Interface mutations in a minibinder against a Bacillus YncE family protein

The starting design is a helical minibinder of 76 residues, modelled against a YncE family protein from Bacillus.

Target sequence: MAKMINKPIDIGFSPDSQFAYILNISTDSMEISTLNLLTQTISNTISLGGFGFSSIAIDSIGQYAYIVNTIAWSIIQVDLNIGNIVAEHPISSDYPNIVQISLLDGFAYVTGEFPGSGTTLIVIDLSTFHEVGTILTGTYYNSFLSLSPIELL

Starting binder sequence: SRRERYDAFLEALDETLGESQEIDDVIAAGERFVAENPEVTPDETEIYGRVVDAIVLFREAGARVDLSKIVEARKR

A model of the two together, with the target as the first chain:
Amino acid sequence: MAKMINKPIDIGFSPDSQFAYILNISTDSMEISTLNLLTQTISNTISLGGFGFSSIAIDSIGQYAYIVNTIAWSIIQVDLNIGNIVAEHPISSDYPNIVQISLLDGFAYVTGEFPGSGTTLIVIDLSTFHEVGTILTGTYYNSFLSLSPIELL
Amino acid sequence: SRRERYDAFLEALDETLGESQEIDDVIAAGERFVAENPEVTPDETEIYGRVVDAIVLFREAGARVDLSKIVEARKR
């Protein structure tokens, strides 16, 4: 492992489980570090050239990463093979306080929170980058989105 | 509107960051904005605080913060 100190923010995995994609803060910008899970070495780094990226998700093919920006209120598409941002789109919610992104069947599900108001779920069609729905999940459904975590079973 | 106040807040921080990358100056700019804009709610102040905290995190990591591209992109 290199001696460079990075601050990891989030992680996503390739669908074949060969790679981890680590969203992290480097000295001059945010970046995606590609970890080869077999060799436990960093095999690639993609500079994102900005700040405020808060959550990463990898598509079902392992070609694209989708990253949300909690400061800009936007989503970017990164081509992991080329190593470039290939799209950037605003998210139109008032005050999304974007926390997490998840992908399923060609859609991005972006969660946002506003203090005192609860949770918003924004649905984005990834073929068009159009928002196709917004679901308010506030205090009535506080544990609703916690079903999306990690807990594999 | 919340969006307009948030954009004005980011512009104030961008102006400060163009003159100083010091953490104390960024914190002071955030506090000054809230003091000068009484329509900002406590819930909005919490969101603004999270933005300042993210900037502080970058600065503590040794990274410069540049909000200018975000400010410009949001004007569209």
């Amino acid at each position: 492992m290199a001696k460079m100190i990075n601050k990891p923010i989030d992680i996503g995995f390739s669908p074949d489980s060969q790679f981890a994609y680590i969203l992290n803060i480097s000295t001059d910008s945010m970046e995606i570090s590609t970890l080869n899970l077999l060799t436990q070495t960093i095999s690639n780094t993609i500079s994102l050239g900005g700040f405020g990226f808060s959550s990463i998700a990898i598509d079902s093919i392992g070609q694209y990463a989708y990253i949300v920006n909690t400061i800009a209120w936007s989503i970017i598409q990164v081509d992991l093979n080329i190593g470039n941002i290939v799209a950037e789109h605003p998210i139109s919610s008032d005050y999304p306080n974007i926390v997490q992104i998840s992908l399923l069947d060609g859609f991005a599900y972006v969660t946002g929170e506003f203090p005192g108001s609860g949770t918003t779920l924004i649905v984005i069609d990834l073929s068009t980058f159009h928002e196709v729905g917004t679901i308010l999940t506030g205090t009535y459904y506080n544990s609703f989105l916690s079903l999306s975590p990690i807990e594999l079973l | 509107s919340r969006r307009e106040r948030y954009d004005a807040f980011l512009e104030a921080l961008d102006e400060t960051l163009g003159e100083s990358q010091e953490i104390d100056d960024v914190i002071a700019a955030g506090e000054r904005f809230v003091a000068e804009n009484p329509e900002v709610t406590p819930d909005e102040t919490e969101i603004y605080g999270r933005v300042v905290d993210a900037i502080v995190l970058f600065r503590e990591a040794g990274a410069r913060v540049d909000l200018s591209k975000i400010v410009e992109a949001r004007k569209r």

Helix 3 supplies much of the interface. Its D43, E46 and I47 lie against the target's F114–P115 loop, R50 hydrogen-bonds to target N97, and L57 and F58 cover a patch formed by target K7, I25, M30 and F51. In the following binder loop, A63 meets target T27 and V65 meets target F51. Binder Y6 in helix 1, with I70 and R74 in helix 4, engages the target segment from I71 to W73.

All structures and outcomes here are model-based predictions, untested by experiment. Each variant is made from, and compared with, the best design so far.

Variant 1. With E19R/A54R/A61N included, the binder is predicted to outbind the starting design. In helix 3, A54 only grazes target I71, whereas R54 packs against it and hydrogen-bonds to the backbone of target F53. N61 gains contact with target K7 as binder L57 loses it, and position 19 stays off the interface. The new contacts plausibly outweigh a lost salt bridge between binder R3 and target D94, although no single mutation can be credited. All three are carried forward.

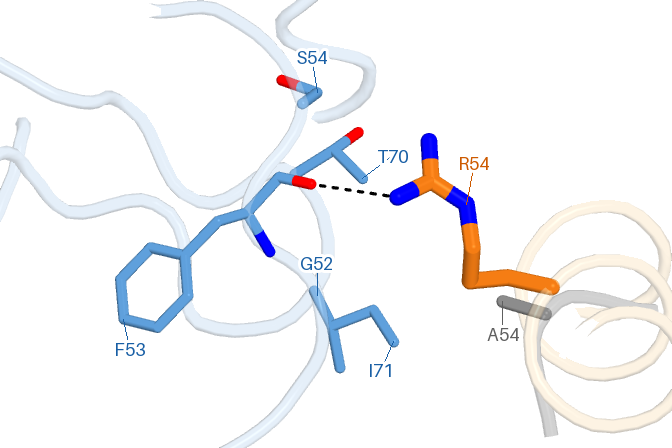
A54R beside target F53, T70 and I71, with the old side chain in gray, the new one in orange and target residues in blue. Throughout, dashed lines are the polar contacts of just the one model drawn; only those that persist from model to model count as bonds in the text.

Variant 2. The binding prediction for E15D/Y48F/F58A is a gain. In helix 3, the smaller A58 gives up target M30 but still meets target I25 and F51. F48 brushes target Y95, which also gains contacts from binder R2 and E44, while position 15 has no lasting contact. Helix 3 may settle more favorably, but the individual contributions are unresolved. All three mutations are kept.

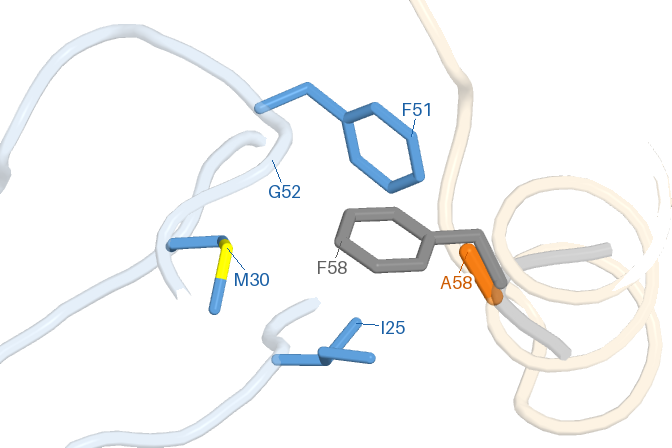
F58A with target I25, M30 and F51.

Variant 3. Here Y6N/R54Y/V65T sharply lowers predicted binding, and the binder cannot be placed reliably. Beforehand, Y6 hydrogen-bonds to the backbone of target I71 and lies against target W73 and Y95, while R54 and V65 touch target F51. Asparagine lacks the reach and ring of tyrosine, and threonine brings a hydroxyl to a nonpolar contact. Either could matter, as could the rigid ring at position 54. The variant is discarded.

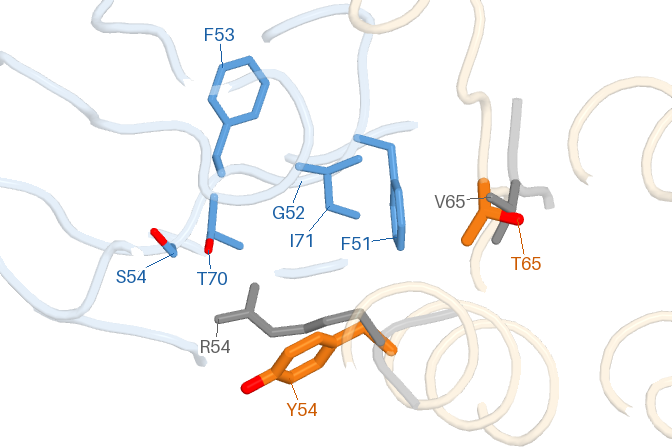
R54Y and V65T laid onto the earlier design's pose, near target F51, T70 and I71.

Variant 4. K69R seems not to matter for modelled binding. Lysine and arginine at this helix 4 position both hydrogen-bond to the backbone of target G49, and arginine's added packing there brings no evident benefit. Binder E44 and I47 lose their contacts with target Y95, which suggests that these are dispensable. K69 is retained.

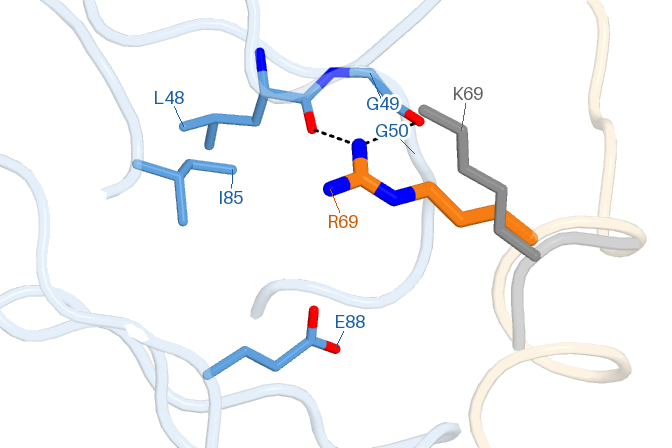
K69R beside target L48, G49 and G50.

Variant 5. For I47L/R50Q/R54G, the computed consequence for complex formation is a large loss. L47 still packs against target N97 and P115. Q50 keeps a hydrogen bond to target N97 but, being neutral, cannot replace the salt bridge from R50 to target E113. G54 retains little contact with target F51, and glycine also tends to destabilize helices. The changes at 50 and 54 are thus the likelier causes, and none of the three is kept.

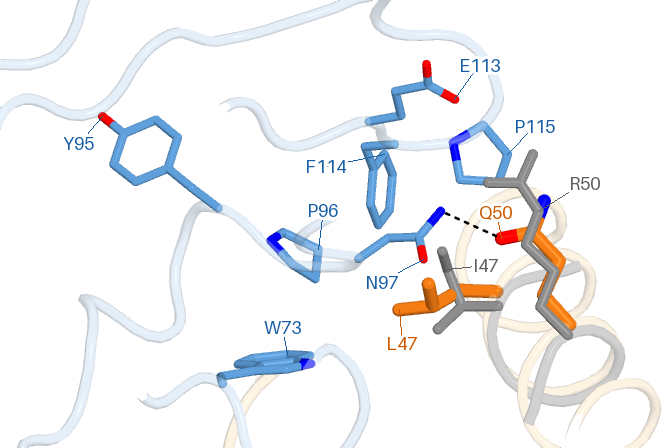
I47L and R50Q with target N97, E113, F114 and P115.

Variant 6. The model suggests that L10A leaves affinity far lower than before, with no dependable bound arrangement. L10, in helix 1, makes only glancing contact with target I71, too little to explain so large an effect. Leucine may instead support the helix packing that shapes the binding face. It stays in the design.

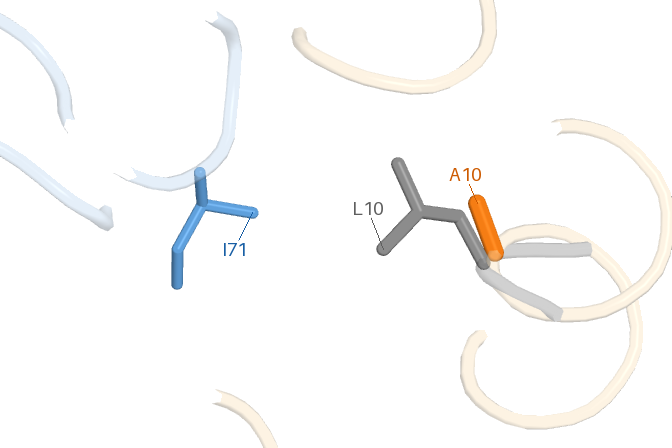
L10A laid onto the earlier design's pose, next to target I71.

Variant 7. With R50S/A58P/A63R present, the binder is expected to fall far short of the best design so far. S50 reaches neither target N97 nor E113. P58 holds target F51 but loses target I25, and proline may distort helix 3. R63 contacts only target T27, as alanine does. Losing the interactions of R50 is a plausible cause, though it is not isolated here. The set is dropped.

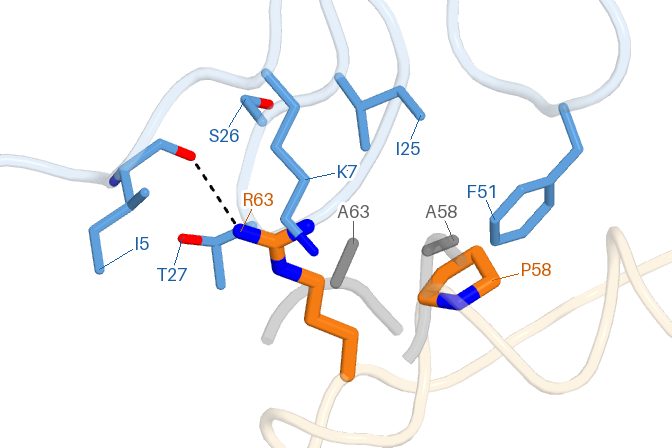
A63R and A58P with target I25, T27 and F51.

Variant 8. The binding prediction for L57A is a large loss. In helix 3, L57 lightly touches target K7, I9 and I25, whereas alanine grazes only the lysine. Nearby, binder A58 loses target I25, A63 loses target T27, and R54 moves from target F51 to T70. Leucine therefore appears to help seat this end of the helix despite its light contacts, and it is retained.

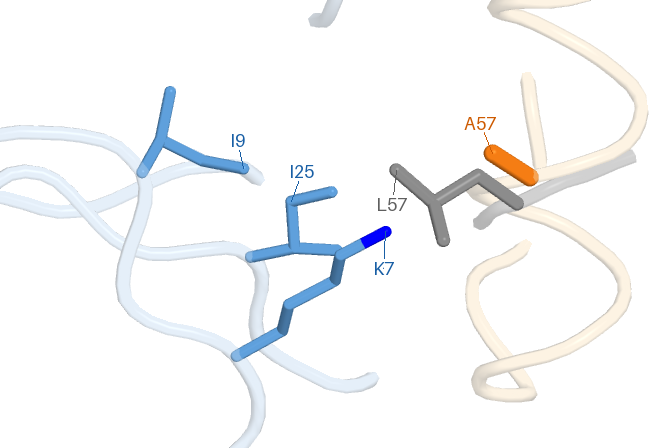
L57A facing target K7, I9 and I25.

Variant 9. Here R50L greatly lowers predicted binding. Leucine still packs against target N97, but it can neither hydrogen-bond to that residue nor pair with the carboxylate of target E113. This single mutation shows that replacing R50 is costly by itself. Together with the glutamine and serine variants, it points to a need for a long, positively charged side chain. R50 stays.

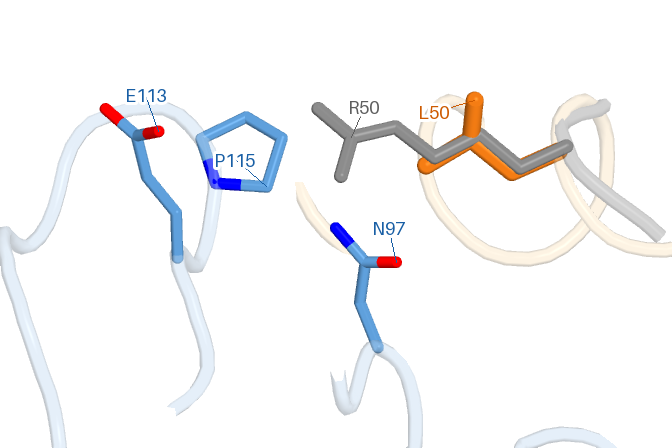
R50L with target N97, E113 and P115.

Variant 10. F48V seems to hurt modelled binding severely. Only a faint contact with target Y95 is lost directly, but binder R50 also loses its hydrogen bond to target N97, and binder L67 leaves target F51. These scattered changes suggest that the ring helps position the helices, a role that the small, β-branched valine would fill poorly. F48 is retained.

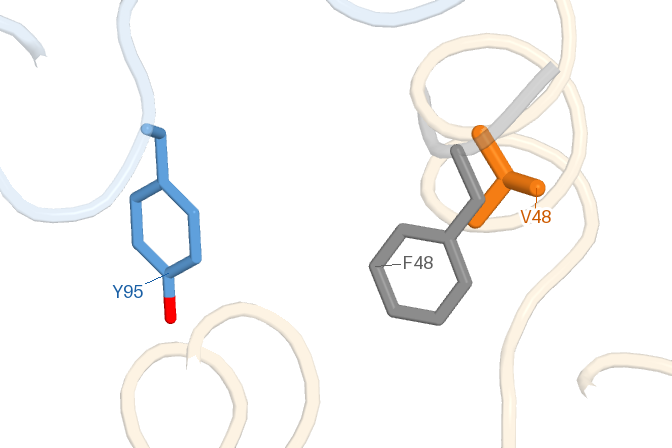
F48V beside target Y95.

Variant 11. For L10M/V51T/I55V, the expected effect on complex formation is a large loss, and no reliable binding mode emerges. In the best design so far, L10 and V51 adjoin target I71, and I55 rests on target F51. The mutations look conservative, but they alter shape, add polarity and remove bulk, respectively, around these hydrophobic residues. The fit there may be exacting, although the responsible change is unknown. None is adopted.

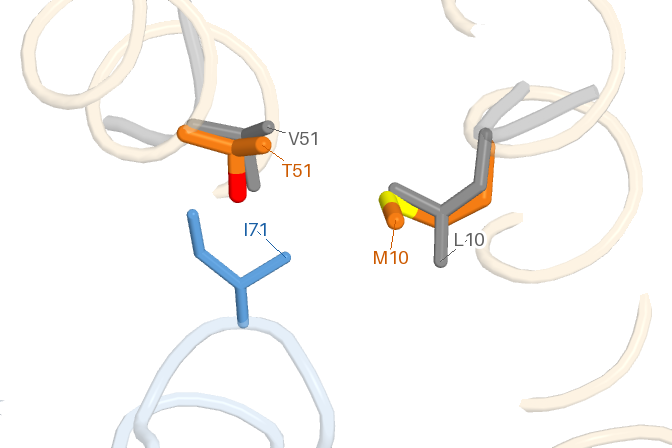
V51T and L10M around target I71.

Variant 12. The model suggests that A63M leaves affinity higher than before. From the loop after helix 3, alanine reaches only target T27, whereas methionine also lies against target I25, S26, S29, M30 and F51. Its flexible, nonpolar chain appears to fill a partly hydrophobic recess, restoring the contact with target M30 that F58 makes in the starting design. A63M is carried forward.

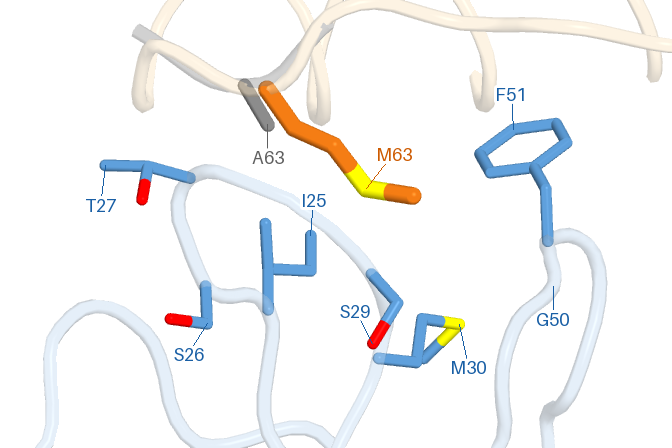
A63M among target I25, S26, T27, S29, M30 and F51.

Variant 13. With I70F included, the binder is predicted to underperform the best design so far by a wide margin. In helix 4, phenylalanine keeps isoleucine's contacts with target I71 and A72 and adds target F51, so the contacts do not explain the loss. The larger ring may crowd an already filled space. I70 is retained.

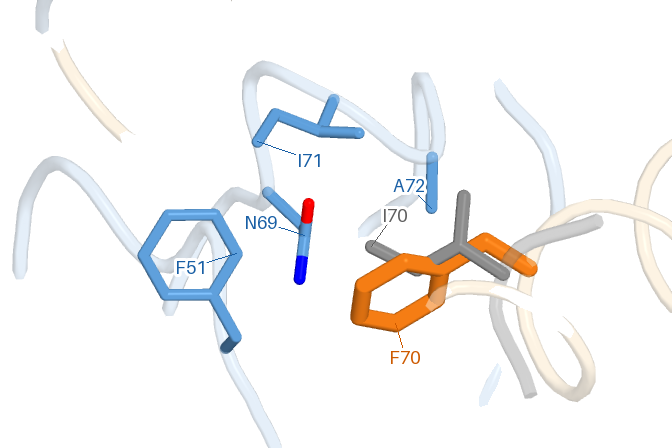
I70F with target F51, N69, I71 and A72.

Variant 14. The binding prediction for I55M/N61Q/K69Q is a large loss. M55 still meets target F51 and Q61 still meets target K7, while Q69 loses the hydrogen bond to the backbone of target G49. That bond is the most visible casualty, but altered side-chain shape at 55 or 61 could equally be responsible. The variant is set aside.

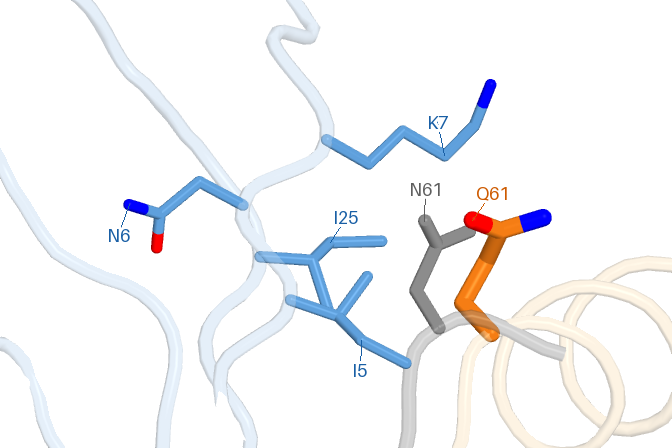
N61Q near target N6, K7 and I25.

Variant 15. Here I23P/R54M/K69E keeps predicted binding about steady. Position 23, in helix 2, stays off the interface. M54 preserves the packing against target T70 and I71 and adds target G52, suggesting that length matters more than charge at this position. E69 loses the bond to target G49 without a net penalty. Unless M54 compensates, that makes positions 55 and 61 the likelier sources of the loss in variant 14. The mutations are not carried forward.

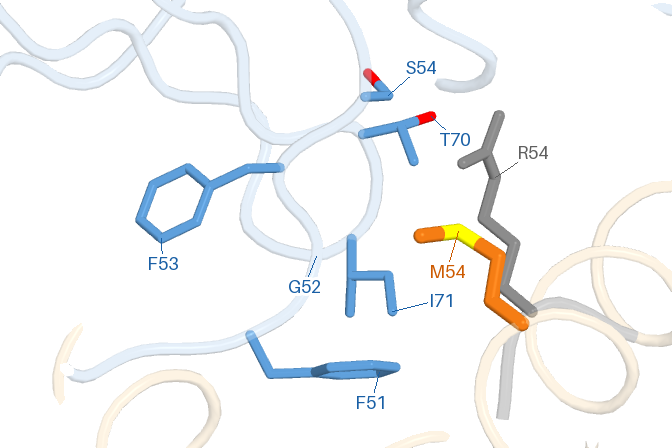
R54M beside target G52, T70 and I71.

Variant 16. L67K seems to hurt modelled binding badly, leaving the binder without a trustworthy placement. L67, in helix 4, packs against target F51, as do binder I55, M63 and V65. Lysine would bring a charge into this nonpolar cluster, probably at a high cost in desolvation. L67 is retained.

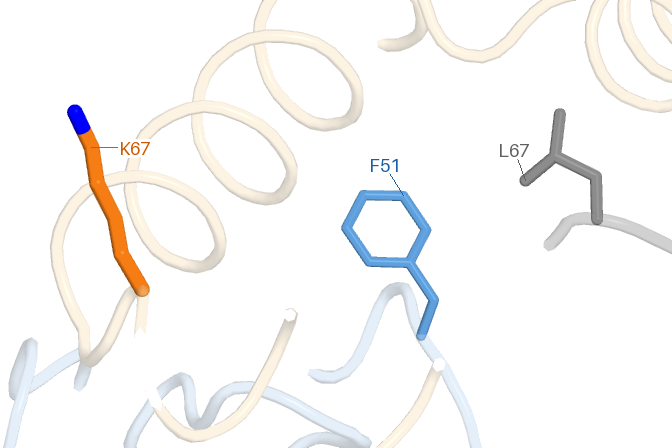
L67K laid onto the earlier design's pose, beside target F51.

The best design overall is variant 12, which carries E15D/E19R/Y48F/A54R/F58A/A61N/A63M. Its interface is modelled with confidence, and it is predicted to bind far better than the starting design.

Final binder sequence: SRRERYDAFLEALDDTLGRSQEIDDVIAAGERFVAENPEVTPDETEIFGRVVDRIVLARENGMRVDLSKIVEARKR

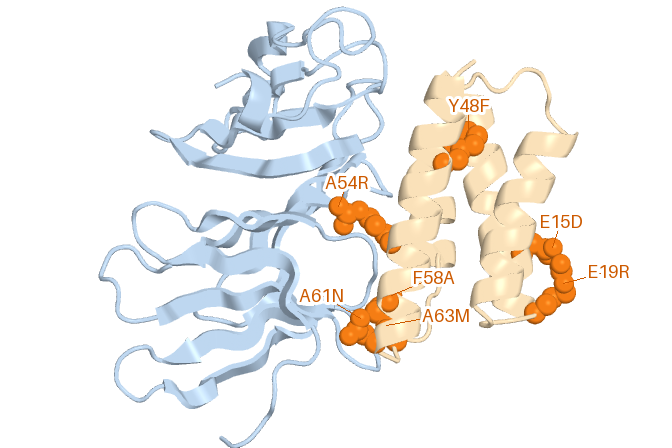
The final complex, with the target in pale blue, the binder in pale orange and side chains that differ from the start as orange spheres.

The predictions favor a closely fitted nonpolar surface around target F51 and I71. Binder I55, A58, V65 and L67 surround the former, and L10, V51 and I70 adjoin the latter. A flexible hydrophobic residue at binder position 63 extends this surface toward target I25 and M30, and methionine there is the only gain traced to a single mutation. Position 54 appears to suit a long, flexible chain, either arginine or methionine.

The clearest polar preference is for binder R50 opposite target E113. Binder Y6 and R74 add hydrogen bonds to the target backbone beside W73, and binder I47 covers target F114 and P115, though none of these three is tested alone. Binder position 69 seems tolerant, and contact with target Y95 appears optional. The predictions argue against removing the charge at binder position 50, adding one at 67, placing an aromatic ring at 70, or shrinking L10, F48 and L57, which matter far more than their light target contacts suggest.